# Varying a nanobody against a xylanase CBM6 domain

The target is the CBM6 domain of endo-1,4-beta-xylanase A from Thermoclostridium stercorarium.

Target sequence: SIIEAEEYNSTNSSTLQVIGTPNNGRGIGYIENGNTVTYSNIDFGSGATGFSATVATEVNTSIQIRSDSPTGTLLGTLYVSSTGSWNTYQTVSTNISKITGVHDIVLVFSGPVNVDNFIFS

Starting nanobody, numbered sequentially: EVQLVESGGGLVQPGGSLRLSCAASGFTFSYYRMSWVRQAPGKGLEWIGRISALGSTDYNPSLKSLVTISRDNSKNTLYLQMNSLRAEDTATYYCARHGYPGGDSDDAFDIWGQGTTVTVSS

Folding the sequences together gives this model.
Amino acid sequence: SIIEAEEYNSTNSSTLQVIGTPNNGRGIGYIENGNTVTYSNIDFGSGATGFSATVATEVNTSIQIRSDSPTGTLLGTLYVSSTGSWNTYQTVSTNISKITGVHDIVLVFSGPVNVDNFIFS
Amino acid sequence: EVQLVESGGGLVQPGGSLRLSCAASGFTFSYYRMSWVRQAPGKGLEWIGRISALGSTDYNPSLKSLVTISRDNSKNTLYLQMNSLRAEDTATYYCARHGYPGGDSDDAFDIWGQGTTVTVSS
């Protein structure tokens, strides 16, 4: 199911803000290298093996997907090429290591990217 | 402290060329969209053009044939190349940083340099 990026539980960022996204949506932005954002109590049930995020960025960057803590098991890395504008959103996908049951998920950012939402599949 | 410092202005003859530099410090330059803006004596601000973090440019149509904006992210420096200068290009030239990176506001300038003055005169 879709997870709204702005509905995070915690972050280490001093710059992150909830931002508007197209079609009266909301997401997160003002993200910098080293920022982490935690989403608690995600139920993966019998398992997820994919990760997709709807993002906008003017840089090339990446997002690590980690379980349970900012230094937890690395499930995968989403590589994001510039979308040409901070307001031009595209959906980018990667495979991840299978994860089952209930976990916290931590996104670890290597640079600025606006995130509207993401999905485990 | 966030700073932008322009340099390279001065007196140039009509038809001449000039390259201005803008040194950035106190922030991660490579994340930001940047612009050049000028103000002729007694006139309002005129936007010259902008350059994305990765180098894509967009110019004021009236100035497009006369200017080239570039950047060197490894040196934290923004450049404005001006050619075929005319008396009406006499102005103070400013570099400006577009808003905070990763946000939804993309048109406002949040940091300006002090400006460098270009005088085109024989």
């Amino acid at each position: 199911s879709i997870i709204e990026a702005e509905e995070y539980n915690s972050t280490n960022s001093s710059t992150l803000q909830v931002i508007g996204t197209p079609n009266n949506g909301r997401g997160i932005g003002y993200i910098e290298n080293g920022n982490t954002v935690t989403y608690s109590n995600i139920d993966f049930g019998s398992g997820a093996t994919g990760f997709s995020a709807t993002v906008a960025t003017e840089v090339n960057t990446s997002i690590q997907i980690r379980s349970d803590s900012p230094t937890g098991t690395l499930l995968g890395t989403l590589y994001v090429s510039s979308t040409g504008s901070w307001n031009t959103y595209q959906t980018v996908s990667t495979n991840i290591s299978k994860i089952t049951g209930v976990h916290d998920i931590v996104l670890v950012f290597s640079g600025p990217v606006n995130v509207d939402n993401f999905i485990f599949s | 402290e966030v700073q932008l410092v322009e340099s390279g202005g001065g007196l140039v003859q009509p038809g001449g060329s000039l390259r201005l530099s803008c040194a950035a410090s106190g922030f991660t330059f490579s994340y930001y969209r940047m612009s050049w803006v000028r103000q002729a004596p007694g006139k309002g601000l005129e936007w010259i053009g902008r350059i994305s973090a990765l180098g894509s440019t967009d110019y004021n149509p009236s100035l497009k044939s006369l200017v080239t904006i570039s950047r060197d992210n490894s040196k934290n420096t923004l450049y404005l190349q001006m050619n075929s200068l005319r008396a009406e290009d006499t102005a103070t030239y400013y570099c400006a940083r577009h808003g905070y990176p990763g946000g939804d506001s993309d048109d406002a300038f949040d940091i300006w340099g002090q400006g460098t003055t270009v005088t085109v005169s024989s």

The structures and outcomes described here are computed rather than measured, so real binding may differ.

## Step 1: serine 52 to lysine

The binder's Ser52, in CDR2, only grazes target Glu58. Lysine is predicted to strengthen binding greatly and enters the working design. It lies against Glu58, forms a salt bridge with it and hydrogen-bonds to the target's Gly84 backbone. Its length and positive charge probably let it serve both partners.

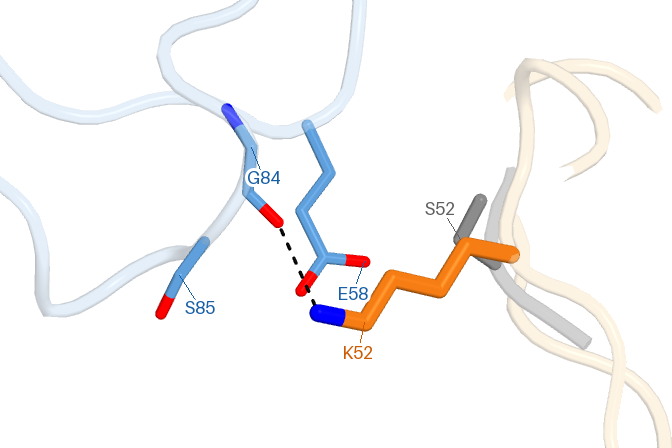
Serine 52 (gray) to lysine (orange), with target Glu58, Gly84 and Ser85 in blue. Only one of the repeated predictions is pictured each time, with dashes for its possible hydrogen bonds; the text goes by what most predictions agree on, which may be fewer bonds.

## Step 2: proline 101 to leucine, glycine 103 to serine

In CDR3, Pro101 rests on target Trp86 and Pro112, while Gly103's backbone hydrogen-bonds to target Asn114. Predicted binding is weaker, so the pair is dropped. Leu101 meets target Tyr30 instead, and binder Tyr100 trades its usual packing for Trp86, suggesting a rearranged loop.

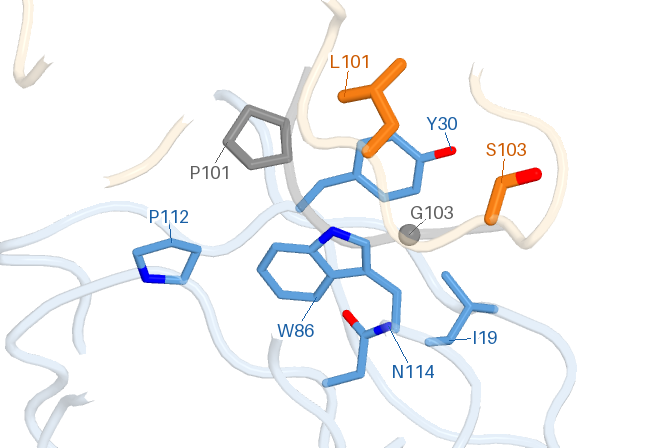
Proline 101 to leucine and glycine 103 to serine, near target Tyr30, Trp86, Pro112 and Asn114.

## Step 3: alanine 53 to proline

Ala53 of CDR2 brushes target Glu58 and Val59. Proline leaves predicted binding about the same, and alanine stays. The ring packs against both residues, but the binder's Lys52 salt bridge disappears, perhaps offsetting that gain.

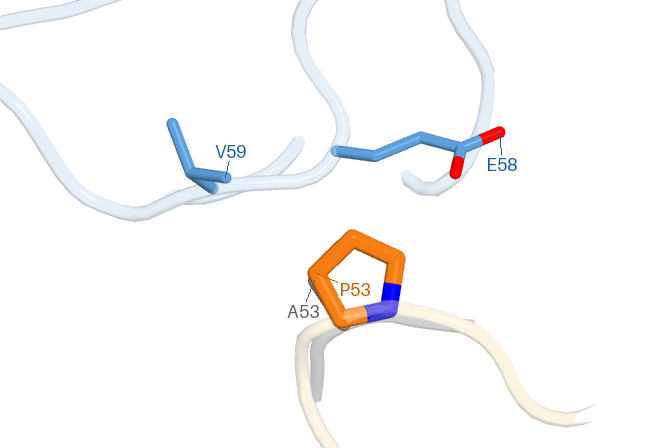
Alanine 53 to proline, beside target Glu58 and Val59.

## Step 4: glycine 103 to tryptophan

Binder Gly103 reaches target Asn114 through its backbone. Tryptophan is predicted to weaken binding and is set aside. It loses that hydrogen bond and only skims target Tyr30 and Trp86. Binder Asp104 also comes near target Glu58, where the negative charges may repel.

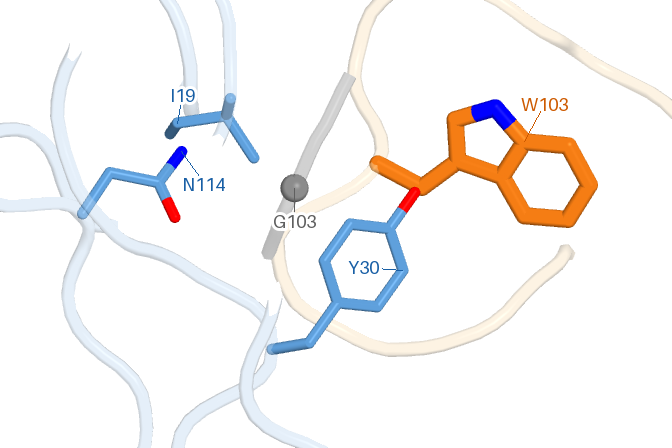
Glycine 103 to tryptophan, with target Ile19, Tyr30 and Asn114.

## Step 5: tyrosine 31 to phenylalanine

Tyr31, in CDR1, leans on target Pro112. Without its hydroxyl, predicted binding is weaker, so tyrosine remains. Phenylalanine contacts target Gly111 as well as Pro112, but binder Tyr100 loses its hold on target Glu32. The cost may therefore be indirect.

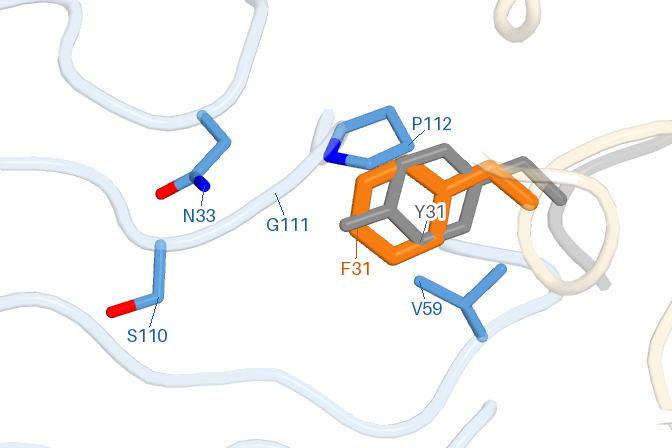
Tyrosine 31 to phenylalanine, near target Gly111 and Pro112.

## Step 6: glycine 103 to serine

This step changes only binder Gly103, the partner of target Asn114. Predicted binding is essentially unchanged, and glycine is retained. Serine loses the hydrogen bond and lightly touches target Tyr30 and Trp86. That bond thus seems dispensable, and leucine becomes the likelier cause of the decline in step 2.

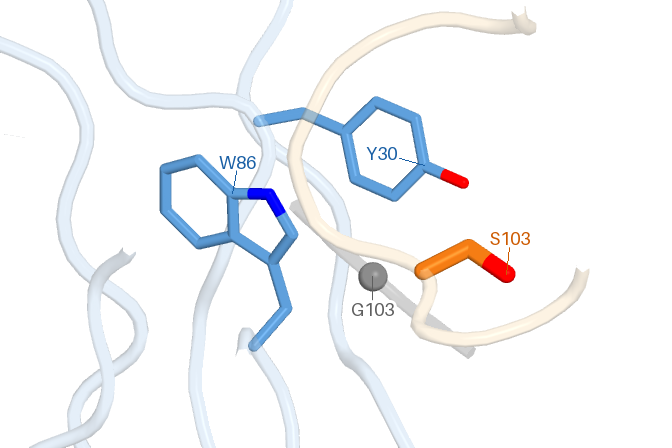
Glycine 103 to serine near target Tyr30 and Trp86, with the old binder overlaid on the new pose.

## Step 7: tyrosine 31 to leucine, aspartate 104 to threonine

Binder Tyr31 sits on target Pro112, and CDR3's Asp104 grazes target Ile19, Gly20 and Tyr30. Together the changes are predicted to weaken binding, and neither is kept. Leu31 still meets Pro112, while Thr104 brushes target Tyr30 and Asn87. These contacts offer no clear explanation.

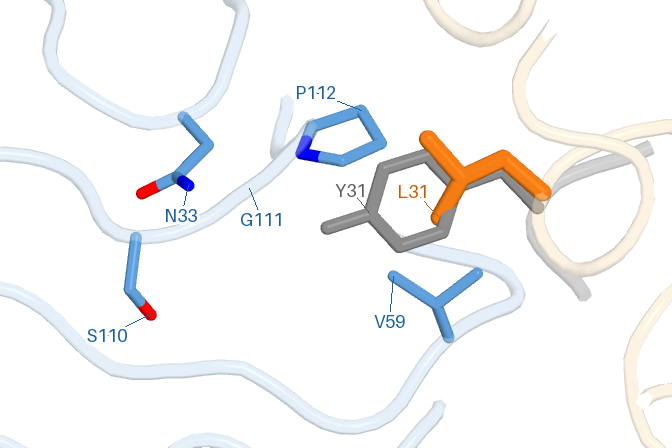
Tyrosine 31 to leucine, near target Val59 and Pro112.

## Step 8: glycine 103 to phenylalanine

An aromatic residue replaces binder Gly103, whose backbone bonds to target Asn114. Predicted binding is weaker, and glycine stays. Phe103 packs against target Tyr30, but binder Pro101 leaves target Pro112. Since serine is tolerated and both aromatics are not, bulk is the likely problem.

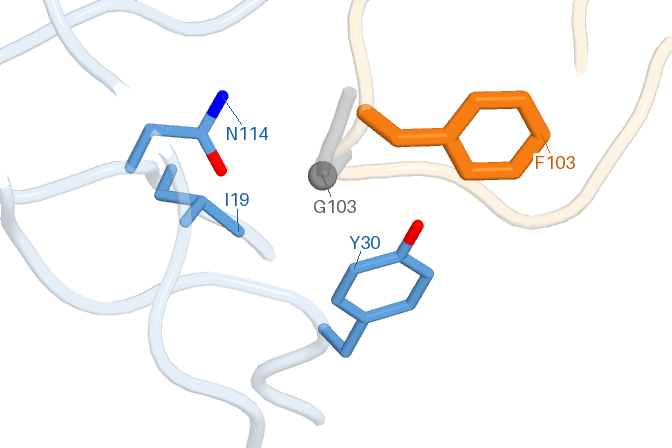
Glycine 103 to phenylalanine, with target Ile19, Tyr30 and Asn114.

## Step 9: tyrosine 100 to asparagine

Tyr100 of CDR3 covers target Thr15, Tyr30 and Glu32 and hydrogen-bonds to Glu32. Asparagine makes little difference to predicted binding and is not adopted. It keeps only the Tyr30 contact, but binder Asp104 and Ser105 gain hydrogen bonds to that residue, possibly compensating.

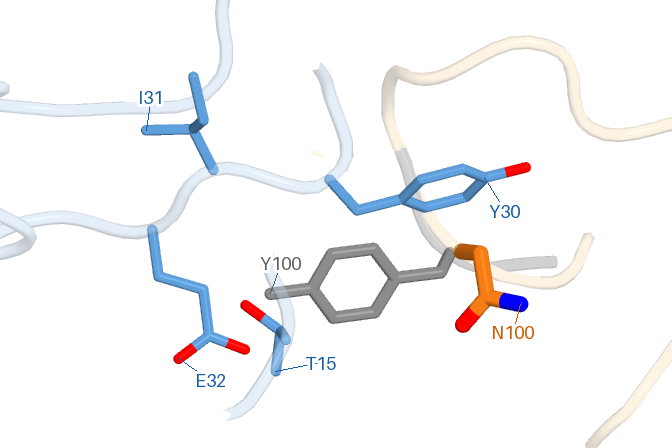
Tyrosine 100 to asparagine, beside target Thr15, Tyr30 and Glu32.

## Step 10: tyrosine 100 to proline

Binder Tyr100 again starts against target Thr15, Tyr30 and Glu32. With proline, predicted binding is stronger, and the change joins the working design. Pro100 touches only Tyr30, so contacts do not explain the gain. Its ring may restrict the backbone to a favorable shape.

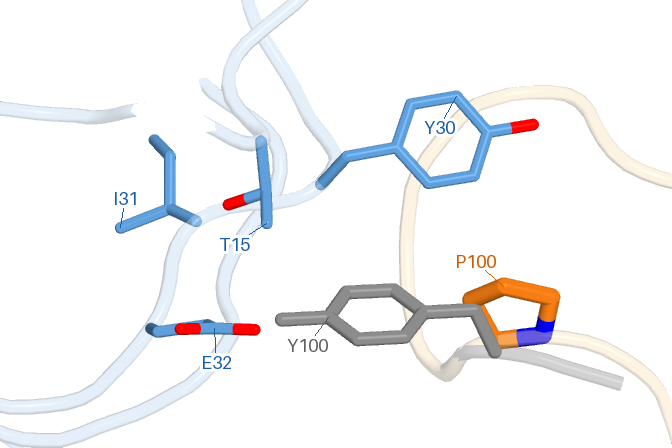
Tyrosine 100 to proline, beside target Thr15, Tyr30 and Glu32.

## Step 11: lysine 52 to serine, glycine 103 to serine

The binder's Lys52 holds target Glu58 and Gly84, and its Gly103 bonds to target Asn114. The pair is predicted to weaken binding greatly and is discarded. Ser52 hydrogen-bonds to Glu58 but lacks the salt bridge and Gly84 bond, while Ser103 rests on target Tyr30. Steps 1 and 6 point to losing lysine as the main cost.

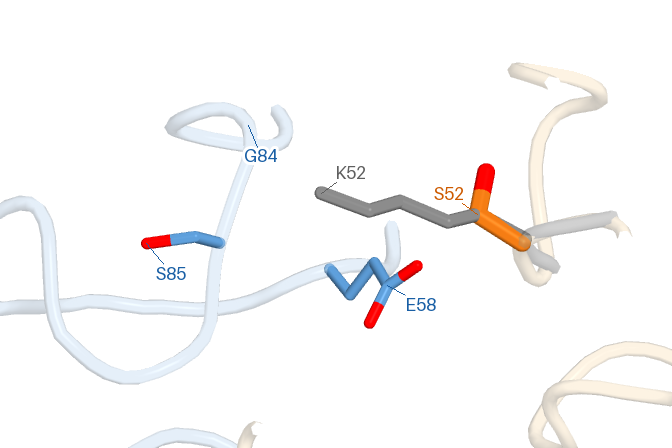
Lysine 52 to serine, with target Glu58, Gly84 and Ser85.

## Step 12: proline 100 to phenylalanine, serine 105 to aspartate

In CDR3, Pro100 lies against target Tyr30, which Ser105 just reaches. Predicted binding holds roughly level, leaving the working design as it is. Phe100 spreads across target Thr15, Tyr30, Ile31 and Glu32, while Asp105 finds no lasting partner. Lost hydrogen bonds to target Gly20 and Asn114 may cancel the broader packing.

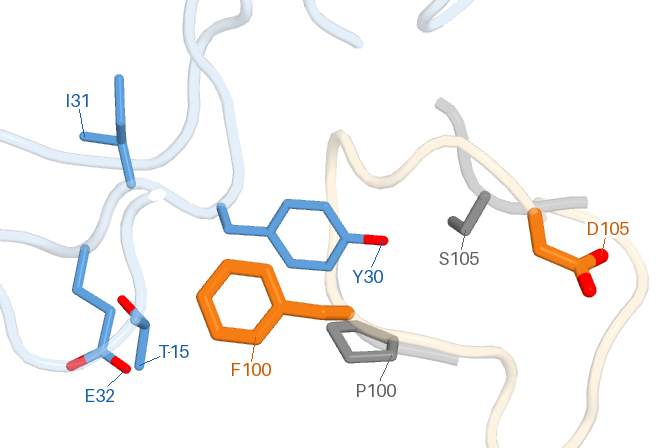
Proline 100 to phenylalanine and serine 105 to aspartate, with target Thr15, Tyr30, Ile31 and Glu32.

## Step 13: tyrosine 31 to asparagine, proline 100 to phenylalanine

Binder Tyr31 contacts target Pro112 and now hydrogen-bonds to the target's Ser110 backbone; binder Pro100 meets target Tyr30. Predicted binding is slightly stronger, and both changes are carried forward. Asn31 keeps the Pro112 contact, and Phe100 covers target Thr15, Tyr30 and Glu32. The broad ring may help, but neither change can be credited alone.

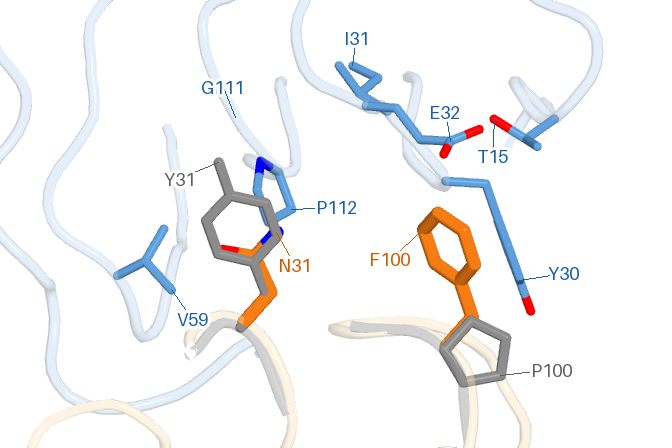
Tyrosine 31 to asparagine and proline 100 to phenylalanine, with target Thr15, Tyr30, Glu32 and Pro112.

## Step 14: phenylalanine 100 to isoleucine

The binder's Phe100 spans target Thr15, Tyr30 and Glu32. Isoleucine is predicted to weaken binding sharply, so phenylalanine remains. Ile100 reaches only Tyr30, and binder Leu54 loses target Val59. Proline and asparagine have equally limited contact without this penalty, so isoleucine's branching near the backbone may suit the loop poorly.

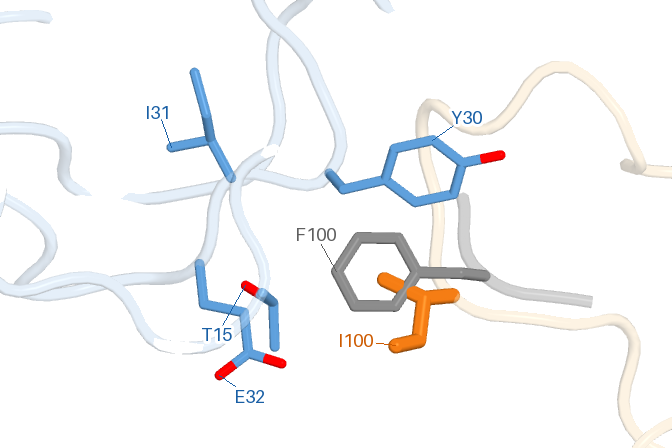
Phenylalanine 100 to isoleucine, beside target Thr15, Tyr30 and Glu32.

## Step 15: lysine 52 to arginine, proline 101 to valine

Binder Lys52 engages target Glu58 and Gly84, while binder Pro101 rests on target Trp86 and Pro112. Predicted binding is far weaker, and both changes are dropped. Arginine, although positive, only grazes lysine's partners, and valine retains just Pro112. Binder Phe100 also moves onto Trp86. Either change could be responsible.

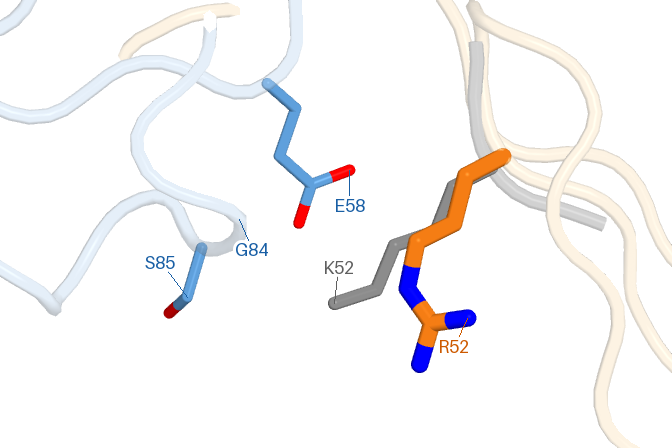
Lysine 52 to arginine, with target Glu58, Gly84 and Ser85.

## Step 16: lysine 52 to asparagine

Here only binder Lys52 changes, where it links target Glu58 and Gly84. Asparagine makes predicted binding much weaker, and lysine stays. Asn52 still lies against Glu58, but the salt bridge and Gly84 bond are gone, as expected of a shorter, neutral side chain.

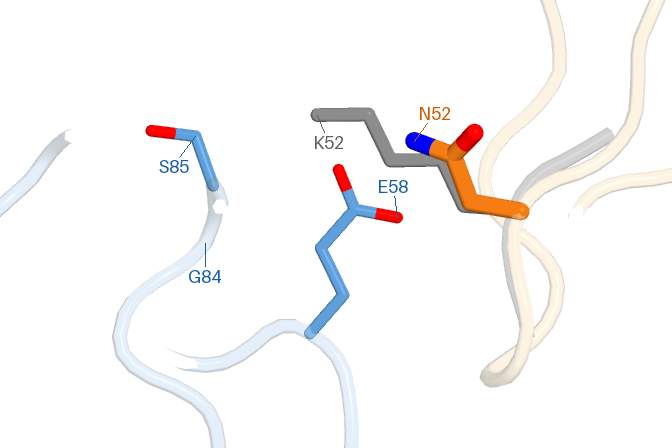
Lysine 52 to asparagine, with target Glu58, Gly84 and Ser85.

## Step 17: proline 101 to leucine

Binder Pro101 sits against target Trp86 and Pro112. Leucine alone is predicted to weaken binding greatly and is not kept. It contacts target Ile19 and Tyr30 instead, the binder shifts, and its Lys52 salt bridge breaks. Proline's compact, rigid ring probably helps set how CDR3 docks.

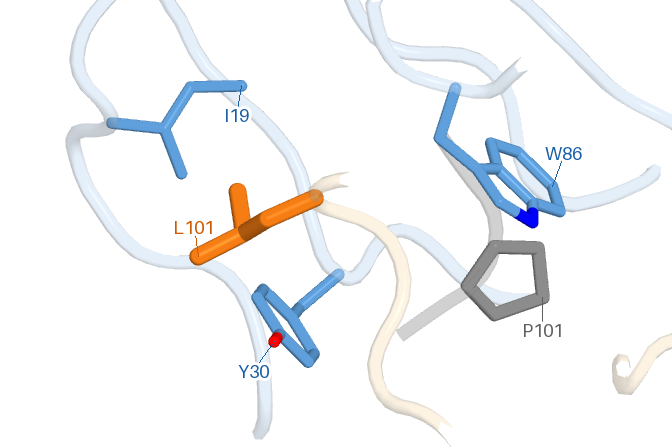
Proline 101 to leucine near target Ile19, Tyr30 and Trp86, with the old binder overlaid on the new pose.

## The final design and what the target favors

The best design is that of step 13, combining tyrosine 31 to asparagine, serine 52 to lysine and tyrosine 100 to phenylalanine. Its interface is confidently modelled, and predicted binding is far stronger than at the start.

Final sequence: EVQLVESGGGLVQPGGSLRLSCAASGFTFSNYRMSWVRQAPGKGLEWIGRIKALGSTDYNPSLKSLVTISRDNSKNTLYLQMNSLRAEDTATYYCARHGFPGGDSDDAFDIWGQGTTVTVSS

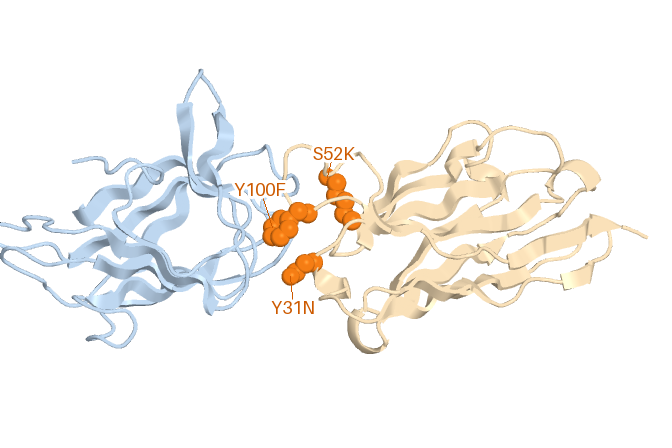
The final complex, with the target pale blue, the binder pale orange and changed side chains as orange spheres.

The predictions most clearly favor lysine at binder position 52, which reaches the target's Gly84 backbone and joins binder Arg33 in pairing with target Glu58, and proline at 101, against target Trp86 and Pro112. At 100, they favor phenylalanine or proline against target Tyr30. In support, binder Asn31 and Leu54 pack against target Pro112 and Val59, respectively, and the backbones of binder Gly102 and Asp104 bond to target Asn114 and Tyr30.

They disfavor short, neutral side chains at binder position 52, isoleucine at 100, leucine at 101, phenylalanine at 31 and bulky aromatics at 103, where a small residue fits better.